A glycine, the one residue without a side chain, lay among leucines, an arginine and a lysine on the surface of the target, a DUF2004 domain-containing protein from Streptococcus. A 63-residue minibinder rested its second helix across these strands and their adjoining loops.

Target sequence: MMREYKFDVHNEMYVAIPEEREKVCLALSDSLEVINEELTPSYKAKLDNLLDQSSVWYPKALEKIQEEFTGLAHARLLSIFILSEQRDVDLIFGLEFGLKEDSEHGRGLKFSLDSFEILEYGLGEVAYY

Starting binder: RPIPELVRQPELTDYQRLRLAFYLEQVSEEEIERYLREAEAGGYPDAAEVIEAALEKRRRERR

Predicted complex (target, then binder):
Amino acid sequence: MMREYKFDVHNEMYVAIPEEREKVCLALSDSLEVINEELTPSYKAKLDNLLDQSSVWYPKALEKIQEEFTGLAHARLLSIFILSEQRDVDLIFGLEFGLKEDSEHGRGLKFSLDSFEILEYGLGEVAYY
Amino acid sequence: RPIPELVRQPELTDYQRLRLAFYLEQVSEEEIERYLREAEAGGYPDAAEVIEAALEKRRRERR
């Protein structure tokens, strides 16, 4: 799927994925050089791949959360944080979920786009630090 | 609590709006109405917009 990437002044935009009824925030991390750069076609292709592959990473993320909560968590994906520069080979991304069971902290995961492996799991800030 | 902190922000990013909407689902309709009054009294239109939408959604779901 080809998309237009028009990030606002906070480096954010709304996106949709099939797995969530509500909109999700796609954000470029404020610490990255990319927030001051024109997005290359290669980088946009990685973002397209990320958003087109939610059927792979979303169930993996939920499974990880459900392991902590013995299958009873009520989780909703709020944001996807992009943590890689345009020149990086892999795209590392963070997922922040809101949880009814811990609404104050939520849960966060870091993923590799190349492997779809979870690199880190913890409270919500894991998604973006 | 996260809701009072978000309500008092002069602007809300997309991320903050989604977080506020999610937190509002966890509280009573009476509390949502109180937060709306606080946002309006304080002059916080971004938060008021999110809170109004949450209240409308809650009322629709009761039907």

None of these binders was made or assayed, and every structure and binding effect was predicted. Each mutant was compared with the parent sequence, meaning the best design up to that point, and a mutation was carried forward only where stated.

## Mutant 1: Thr13Asn

Thr13Asn left predicted affinity about the same. In the loop before the binder's second helix, threonine had rested against target His10. Asparagine kept that contact and added a hydrogen bond to target Glu12, but binder Tyr15 lost its hydrogen bonds to target Glu12 and Glu96, so gains and losses may have cancelled.

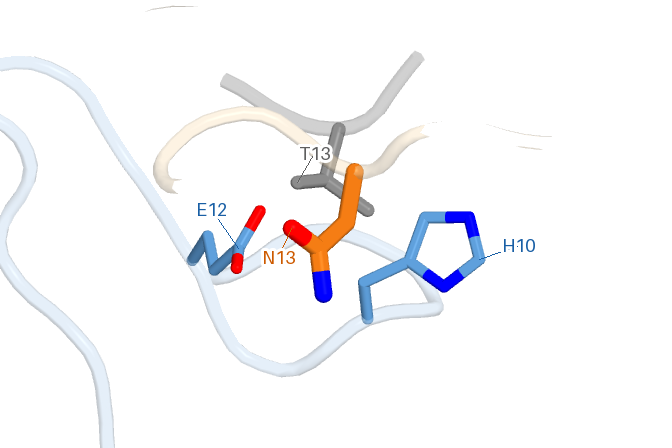
Thr13Asn, with the old side chain in gray, the new one in orange, and target His10 and Glu12 in blue. In every panel, a dashed line is a polar contact in that particular model; the text follows the consensus of the predictions, so the two can differ.

## Mutant 2: Glu11Leu

Glu11Leu performed much like the parent sequence in silico. This loop glutamate had only grazed target His10, and leucine found no lasting partner, which suggested that there was no nonpolar surface within easy reach.

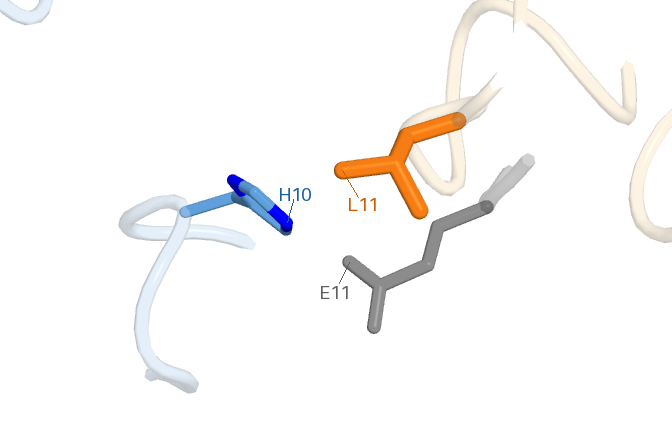
Glu11Leu shown with target His10.

## Mutant 3: Phe22Tyr

With Phe22Tyr, predicted affinity fell sharply. From the second helix, phenylalanine had lain over target Gly98, surrounded by Arg76, Leu78, Leu99 and Lys100. A glycine in a strand can leave room for a flat ring to approach the backbone. The mutant could not be placed reliably on the target, so any cause was conjectural, but the added hydroxyl may have lacked space or a hydrogen-bonding partner.

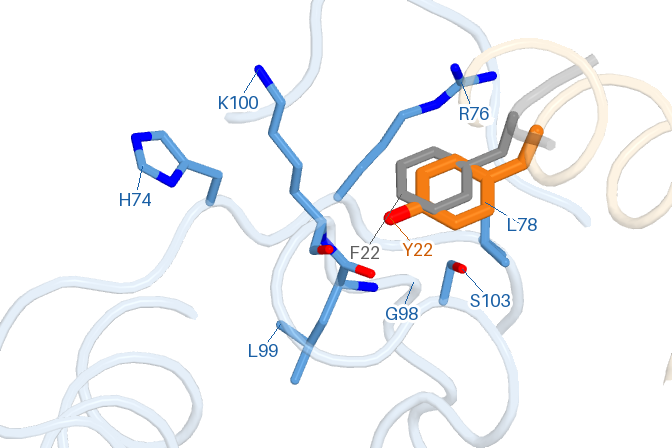
Phe22Tyr among target Arg76, Leu78, Gly98, Leu99 and Lys100.

## Mutant 4: Tyr23Trp

Tyr23Trp made little difference to predicted binding. The tyrosine, on the second helix, had touched target Ser103 and hydrogen-bonded to its backbone. Tryptophan kept the packing without the bond, implying that the hydroxyl contributed little or that the larger ring made up for it.

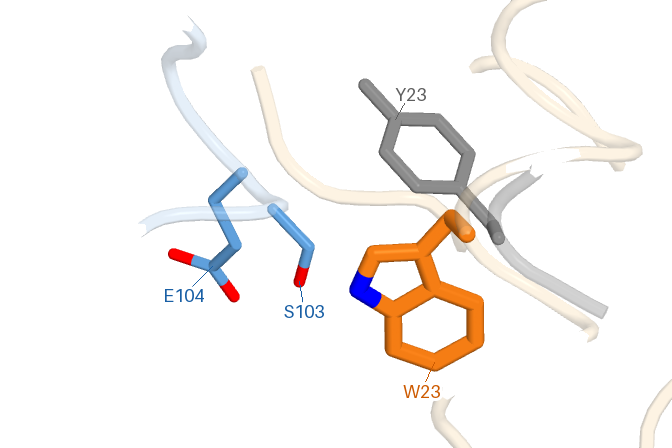
Tyr23Trp beside target Ser103 and Glu104.

## Mutant 5: Glu11Asp

Predicted affinity held steady with Glu11Asp. Shortening the loop side chain preserved its charge but removed its glancing contact with target His10. As with leucine, contacts shifted elsewhere to no net effect, and the glutamate appeared dispensable.

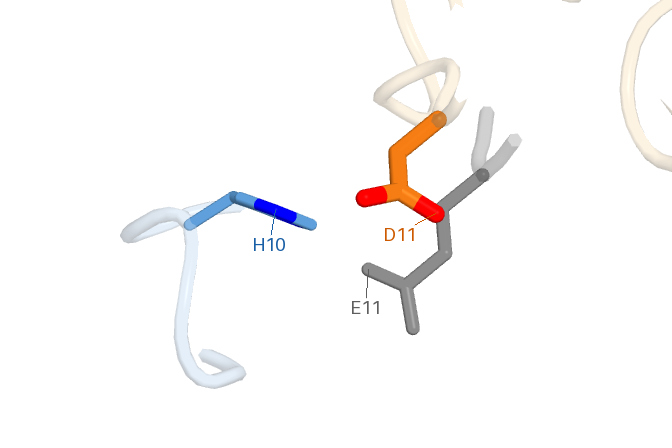
Glu11Asp shown with target His10.

## Mutant 6: Phe22Leu

Phe22Leu was predicted to impair binding severely. No dependable bound arrangement emerged once the ring over target Gly98 and Leu78 was gone. Leucine is nonpolar but smaller and branched, so hydrophobicity alone seemed insufficient, and the patch probably required a broad, flat face.

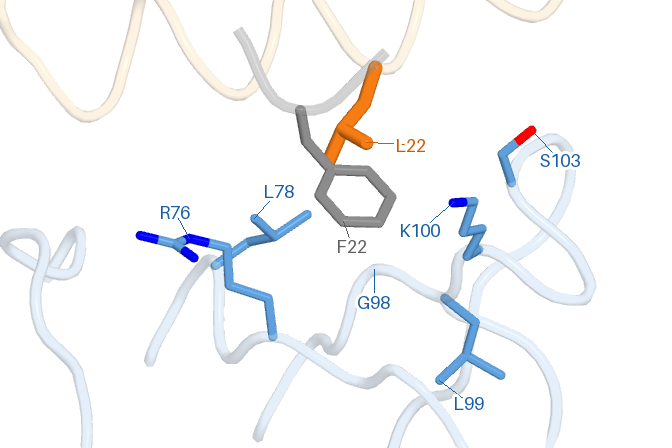
Phe22Leu with target Arg76, Leu78, Gly98, Leu99 and Lys100.

## Mutant 7: Tyr15His

Tyr15His outperformed the parent sequence in silico and was carried forward. Near the start of the second helix, tyrosine had lain against target Ser79, Phe81 and Glu96, hydrogen-bonding to the last. Histidine kept the contact with Phe81 and a backbone hydrogen bond to target Glu12, while adding a side-chain bond to Glu12 and packing against target Cys25. The smaller ring, whose nitrogens can donate hydrogen bonds to a carboxylate, may have fitted this partly acidic surface better.

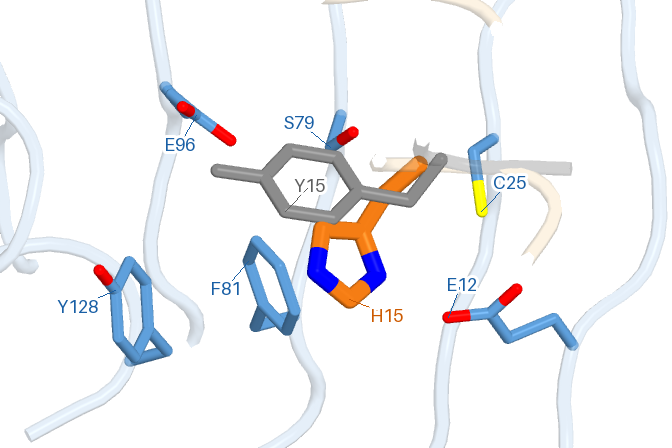
Tyr15His among target Glu12, Cys25, Ser79, Phe81 and Glu96.

## Mutant 8: Glu25Asp

Predicted affinity fell with Glu25Asp. Both acids formed a salt bridge from the second helix to target Arg76, so the contacts alone did not explain the loss. The longer glutamate may simply have met the arginine with better geometry, and it is generally more favorable in a helix than aspartate.

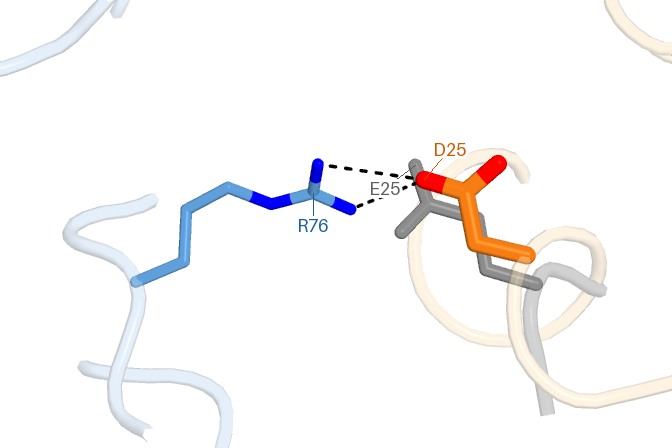
Glu25Asp opposite target Arg76.

## Mutant 9: Arg19His

Arg19His was about neutral for predicted binding. In the parent sequence, this arginine on the second helix formed a salt bridge with target Glu96. Histidine instead hydrogen-bonded to the backbone of target Glu104, and one polar interaction apparently stood in for the other.

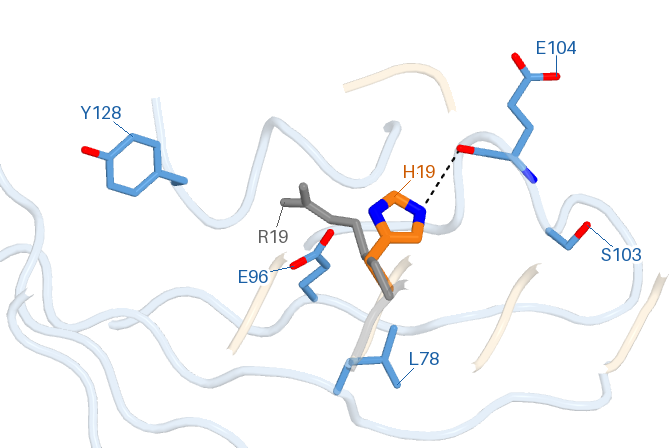
Arg19His with target Glu96, Ser103 and Glu104.

## Mutant 10: Leu18Lys

Leu18Lys underperformed the parent sequence by a wide margin in silico. Leucine, a helical turn from binder Phe22, had occupied a nonpolar patch around target Tyr14 and Cys25. The mutant gave no trustworthy model of the complex. A likely reason was the cost of stripping water from a charged amine to bury it there.

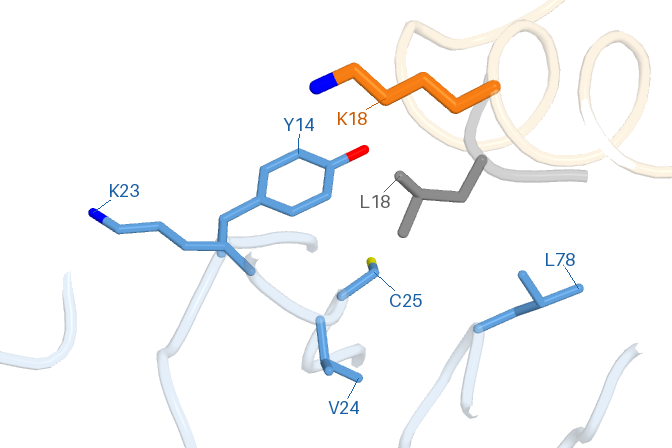
Leu18Lys among target Tyr14, Val24, Cys25 and Leu78.

## Mutant 11: Thr13Tyr

Thr13Tyr was predicted to improve binding, and it joined Tyr15His in the parent sequence. Where threonine had touched only target His10, tyrosine spread from the loop across both His10 and Glu12. Binder Leu18 also gained contact with target Leu78, and binder Arg19 bonded to the backbone of target Glu104. The benefit may have come from wider coverage together with a small resettling of the helix.

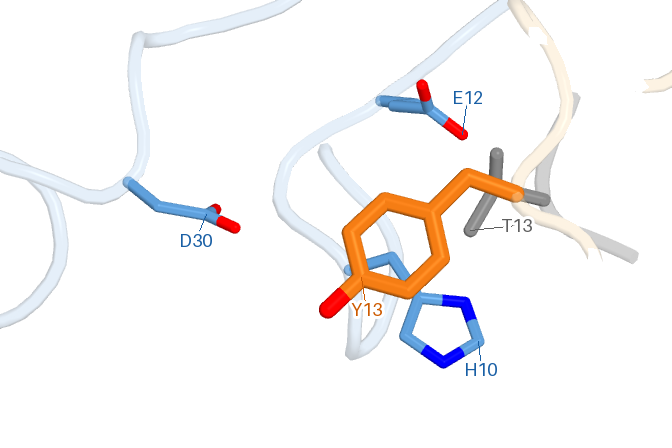
Thr13Tyr with target His10, Glu12 and Asp30.

## Mutant 12: Tyr13Lys

Tyr13Lys roughly matched the new parent sequence in silico, and tyrosine stayed. Lysine preserved the packing against target His10 and Glu12 and added a salt bridge to target Asp30. Reach thus seemed to matter more than aromaticity at this loop position. Exposed ion pairs often yield little, because water already solvates both charges well.

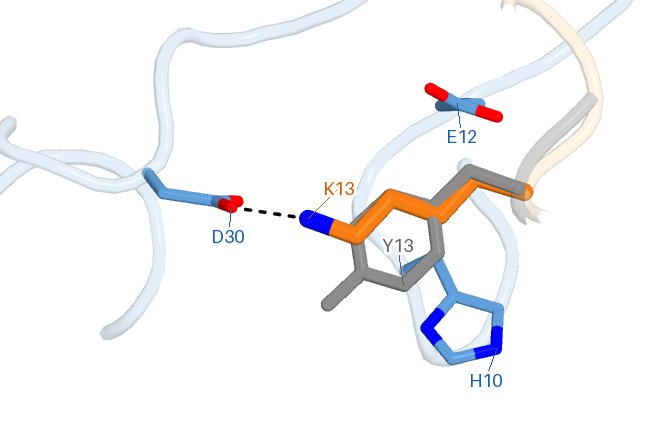
Tyr13Lys beside target His10, Glu12 and Asp30.

## Mutant 13: Lys57Arg

Lys57Arg brought no appreciable change in predicted affinity. In this parent sequence, the lysine on the fourth helix merely brushed target Glu22, and arginine did the same. Exchanging positive side chains at the periphery presumably altered little that the target could sense.

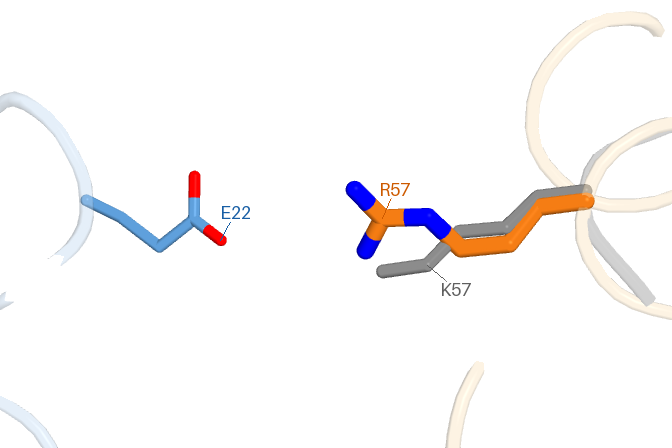
Lys57Arg shown with target Glu22.

## Mutant 14: Asp14Asn

With Asp14Asn, predicted binding stayed level. At the start of the second helix, aspartate had sat close to the like charges of target Asp8 and Glu12. Asparagine removed that repulsion, kept the packing and the backbone bond to Glu12, and hydrogen-bonded to target Asp8 and Tyr14. These contacts did not explain the absence of a gain, although aspartate's ability to stabilize the beginning of a helix may have evened the balance.

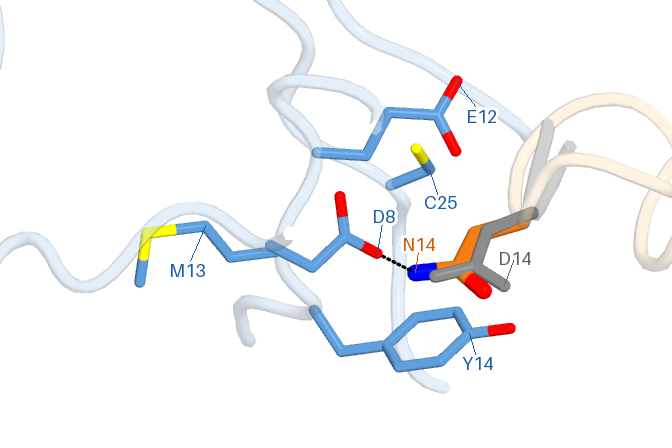
Asp14Asn among target Asp8, Glu12 and Tyr14.

## Mutant 15: Phe22Trp

Phe22Trp underperformed the parent sequence in silico. Tryptophan still covered target Gly98 and its neighbors Arg76, Leu78, Leu99 and Lys100, but lacked the contact that phenylalanine by then made with target Ser103. The patch apparently admitted a larger flat ring at some cost in fit.

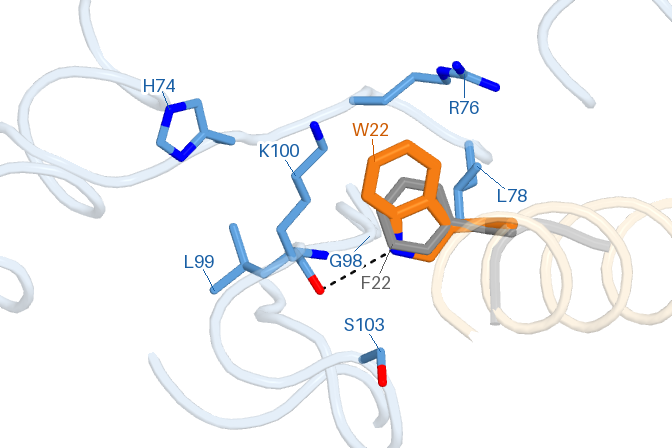
Phe22Trp with target Arg76, Leu78, Gly98, Lys100 and Ser103.

## Mutant 16: Ile3Ala

Predicted affinity rose with Ile3Ala, which was added to the parent sequence. Isoleucine, in the first helix, had made no persistent contact with the target. Alanine lay against target Glu104, and their backbones formed a hydrogen bond, while binder Pro4 also met Glu104. Trimming the bulky side chain probably let this end of the binder approach the target loop.

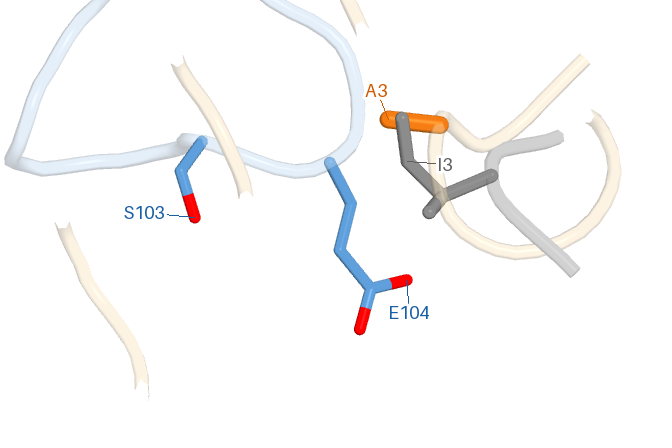
Ile3Ala beside target Ser103 and Glu104.

## Mutant 17: Arg19Thr

Arg19Thr left predicted affinity essentially unchanged. Arginine had reached from the second helix to form a salt bridge with target Glu96 and a hydrogen bond with the backbone of target Glu104. Threonine offered only a hydrogen bond to Glu96. Together with the histidine mutant, this suggested that the position did not depend on the salt bridge.

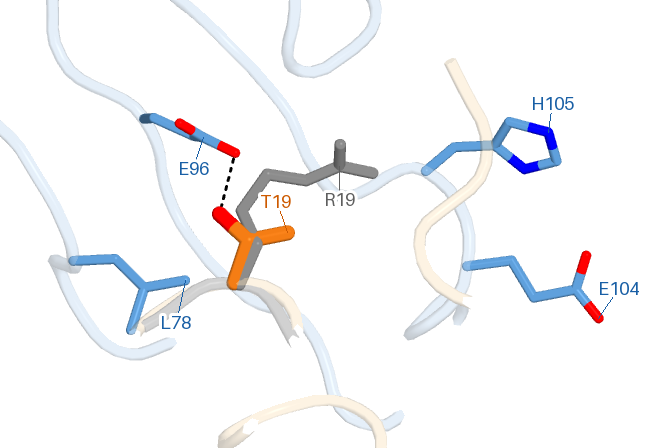
Arg19Thr with target Leu78, Glu96, Glu104 and His105.

## Mutant 18: Glu11Ala

Glu11Ala was on a par with the parent sequence in silico. The loop glutamate had by then acquired a hydrogen bond to target His10, whereas alanine made no stable contact. In keeping with the leucine and aspartate mutants, this side chain seemed to add little.

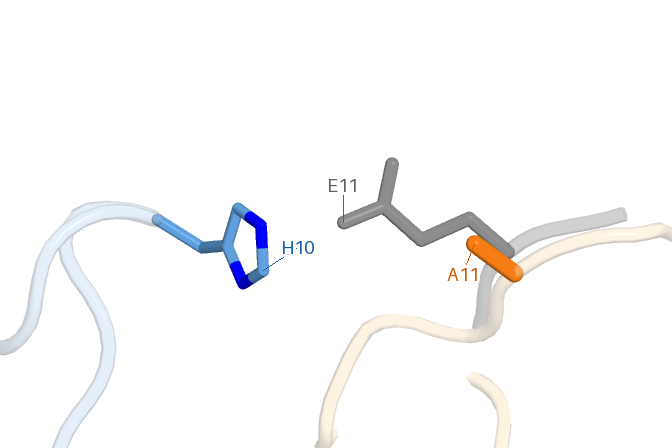
Glu11Ala shown with target His10.

## Mutant 19: Asp14Ile

Asp14Ile was predicted to impair binding. Isoleucine kept the backbone bond to target Glu12 and extended the packing to target Met13 and Cys25, yet binder Ala3 and Pro4 lost their hold on target Glu104. Since neutral asparagine had been tolerated, loss of charge was an unlikely cause. The branched, nonpolar side chain may instead have disturbed the start of the second helix or tilted the binder.

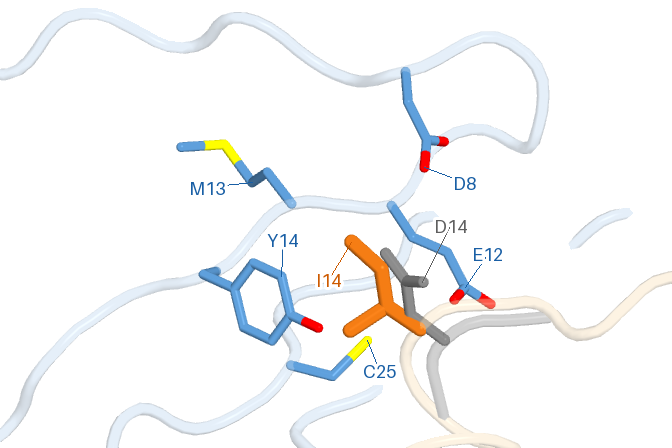
Asp14Ile among target Asp8, Glu12, Met13, Tyr14 and Cys25.

## The binder and its site

The best design carried Ile3Ala + Thr13Tyr + Tyr15His. It far outperformed the starting binder in silico, and its interface was modelled with confidence.

Final binder: RPAPELVRQPELYDHQRLRLAFYLEQVSEEEIERYLREAEAGGYPDAAEVIEAALEKRRRERR

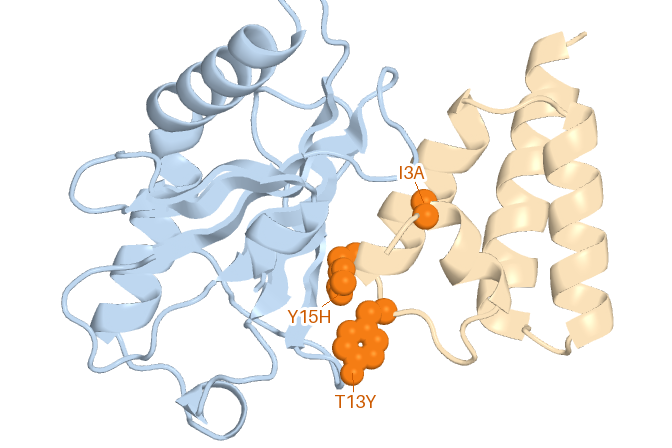
The whole final complex, with the target in pale blue, the binder in pale orange and the side chains that differ from the start as orange spheres.

The predictions favored a nonpolar center on the binder's second helix, with Phe22 over target Gly98 and Leu18 against target Tyr14, Cys25 and Leu78. Flanking it, they preferred histidine to tyrosine at binder position 15, near target Glu12 and Phe81, and glutamate to aspartate at position 25, facing target Arg76. At the edges, they favored a long side chain such as tyrosine or lysine at binder position 13, a small polar one at 14, and alanine at 3, where the backbone could meet target Glu104. Binder positions 11, 19, 23 and 57 tolerated the replacements tried.

The changes to avoid, by these predictions, were above all lysine in place of binder Leu18 and tyrosine or leucine in place of Phe22. Tryptophan at 22, a shortened acid at 25 and isoleucine at 14 carried smaller but clear penalties, the last despite broader local packing.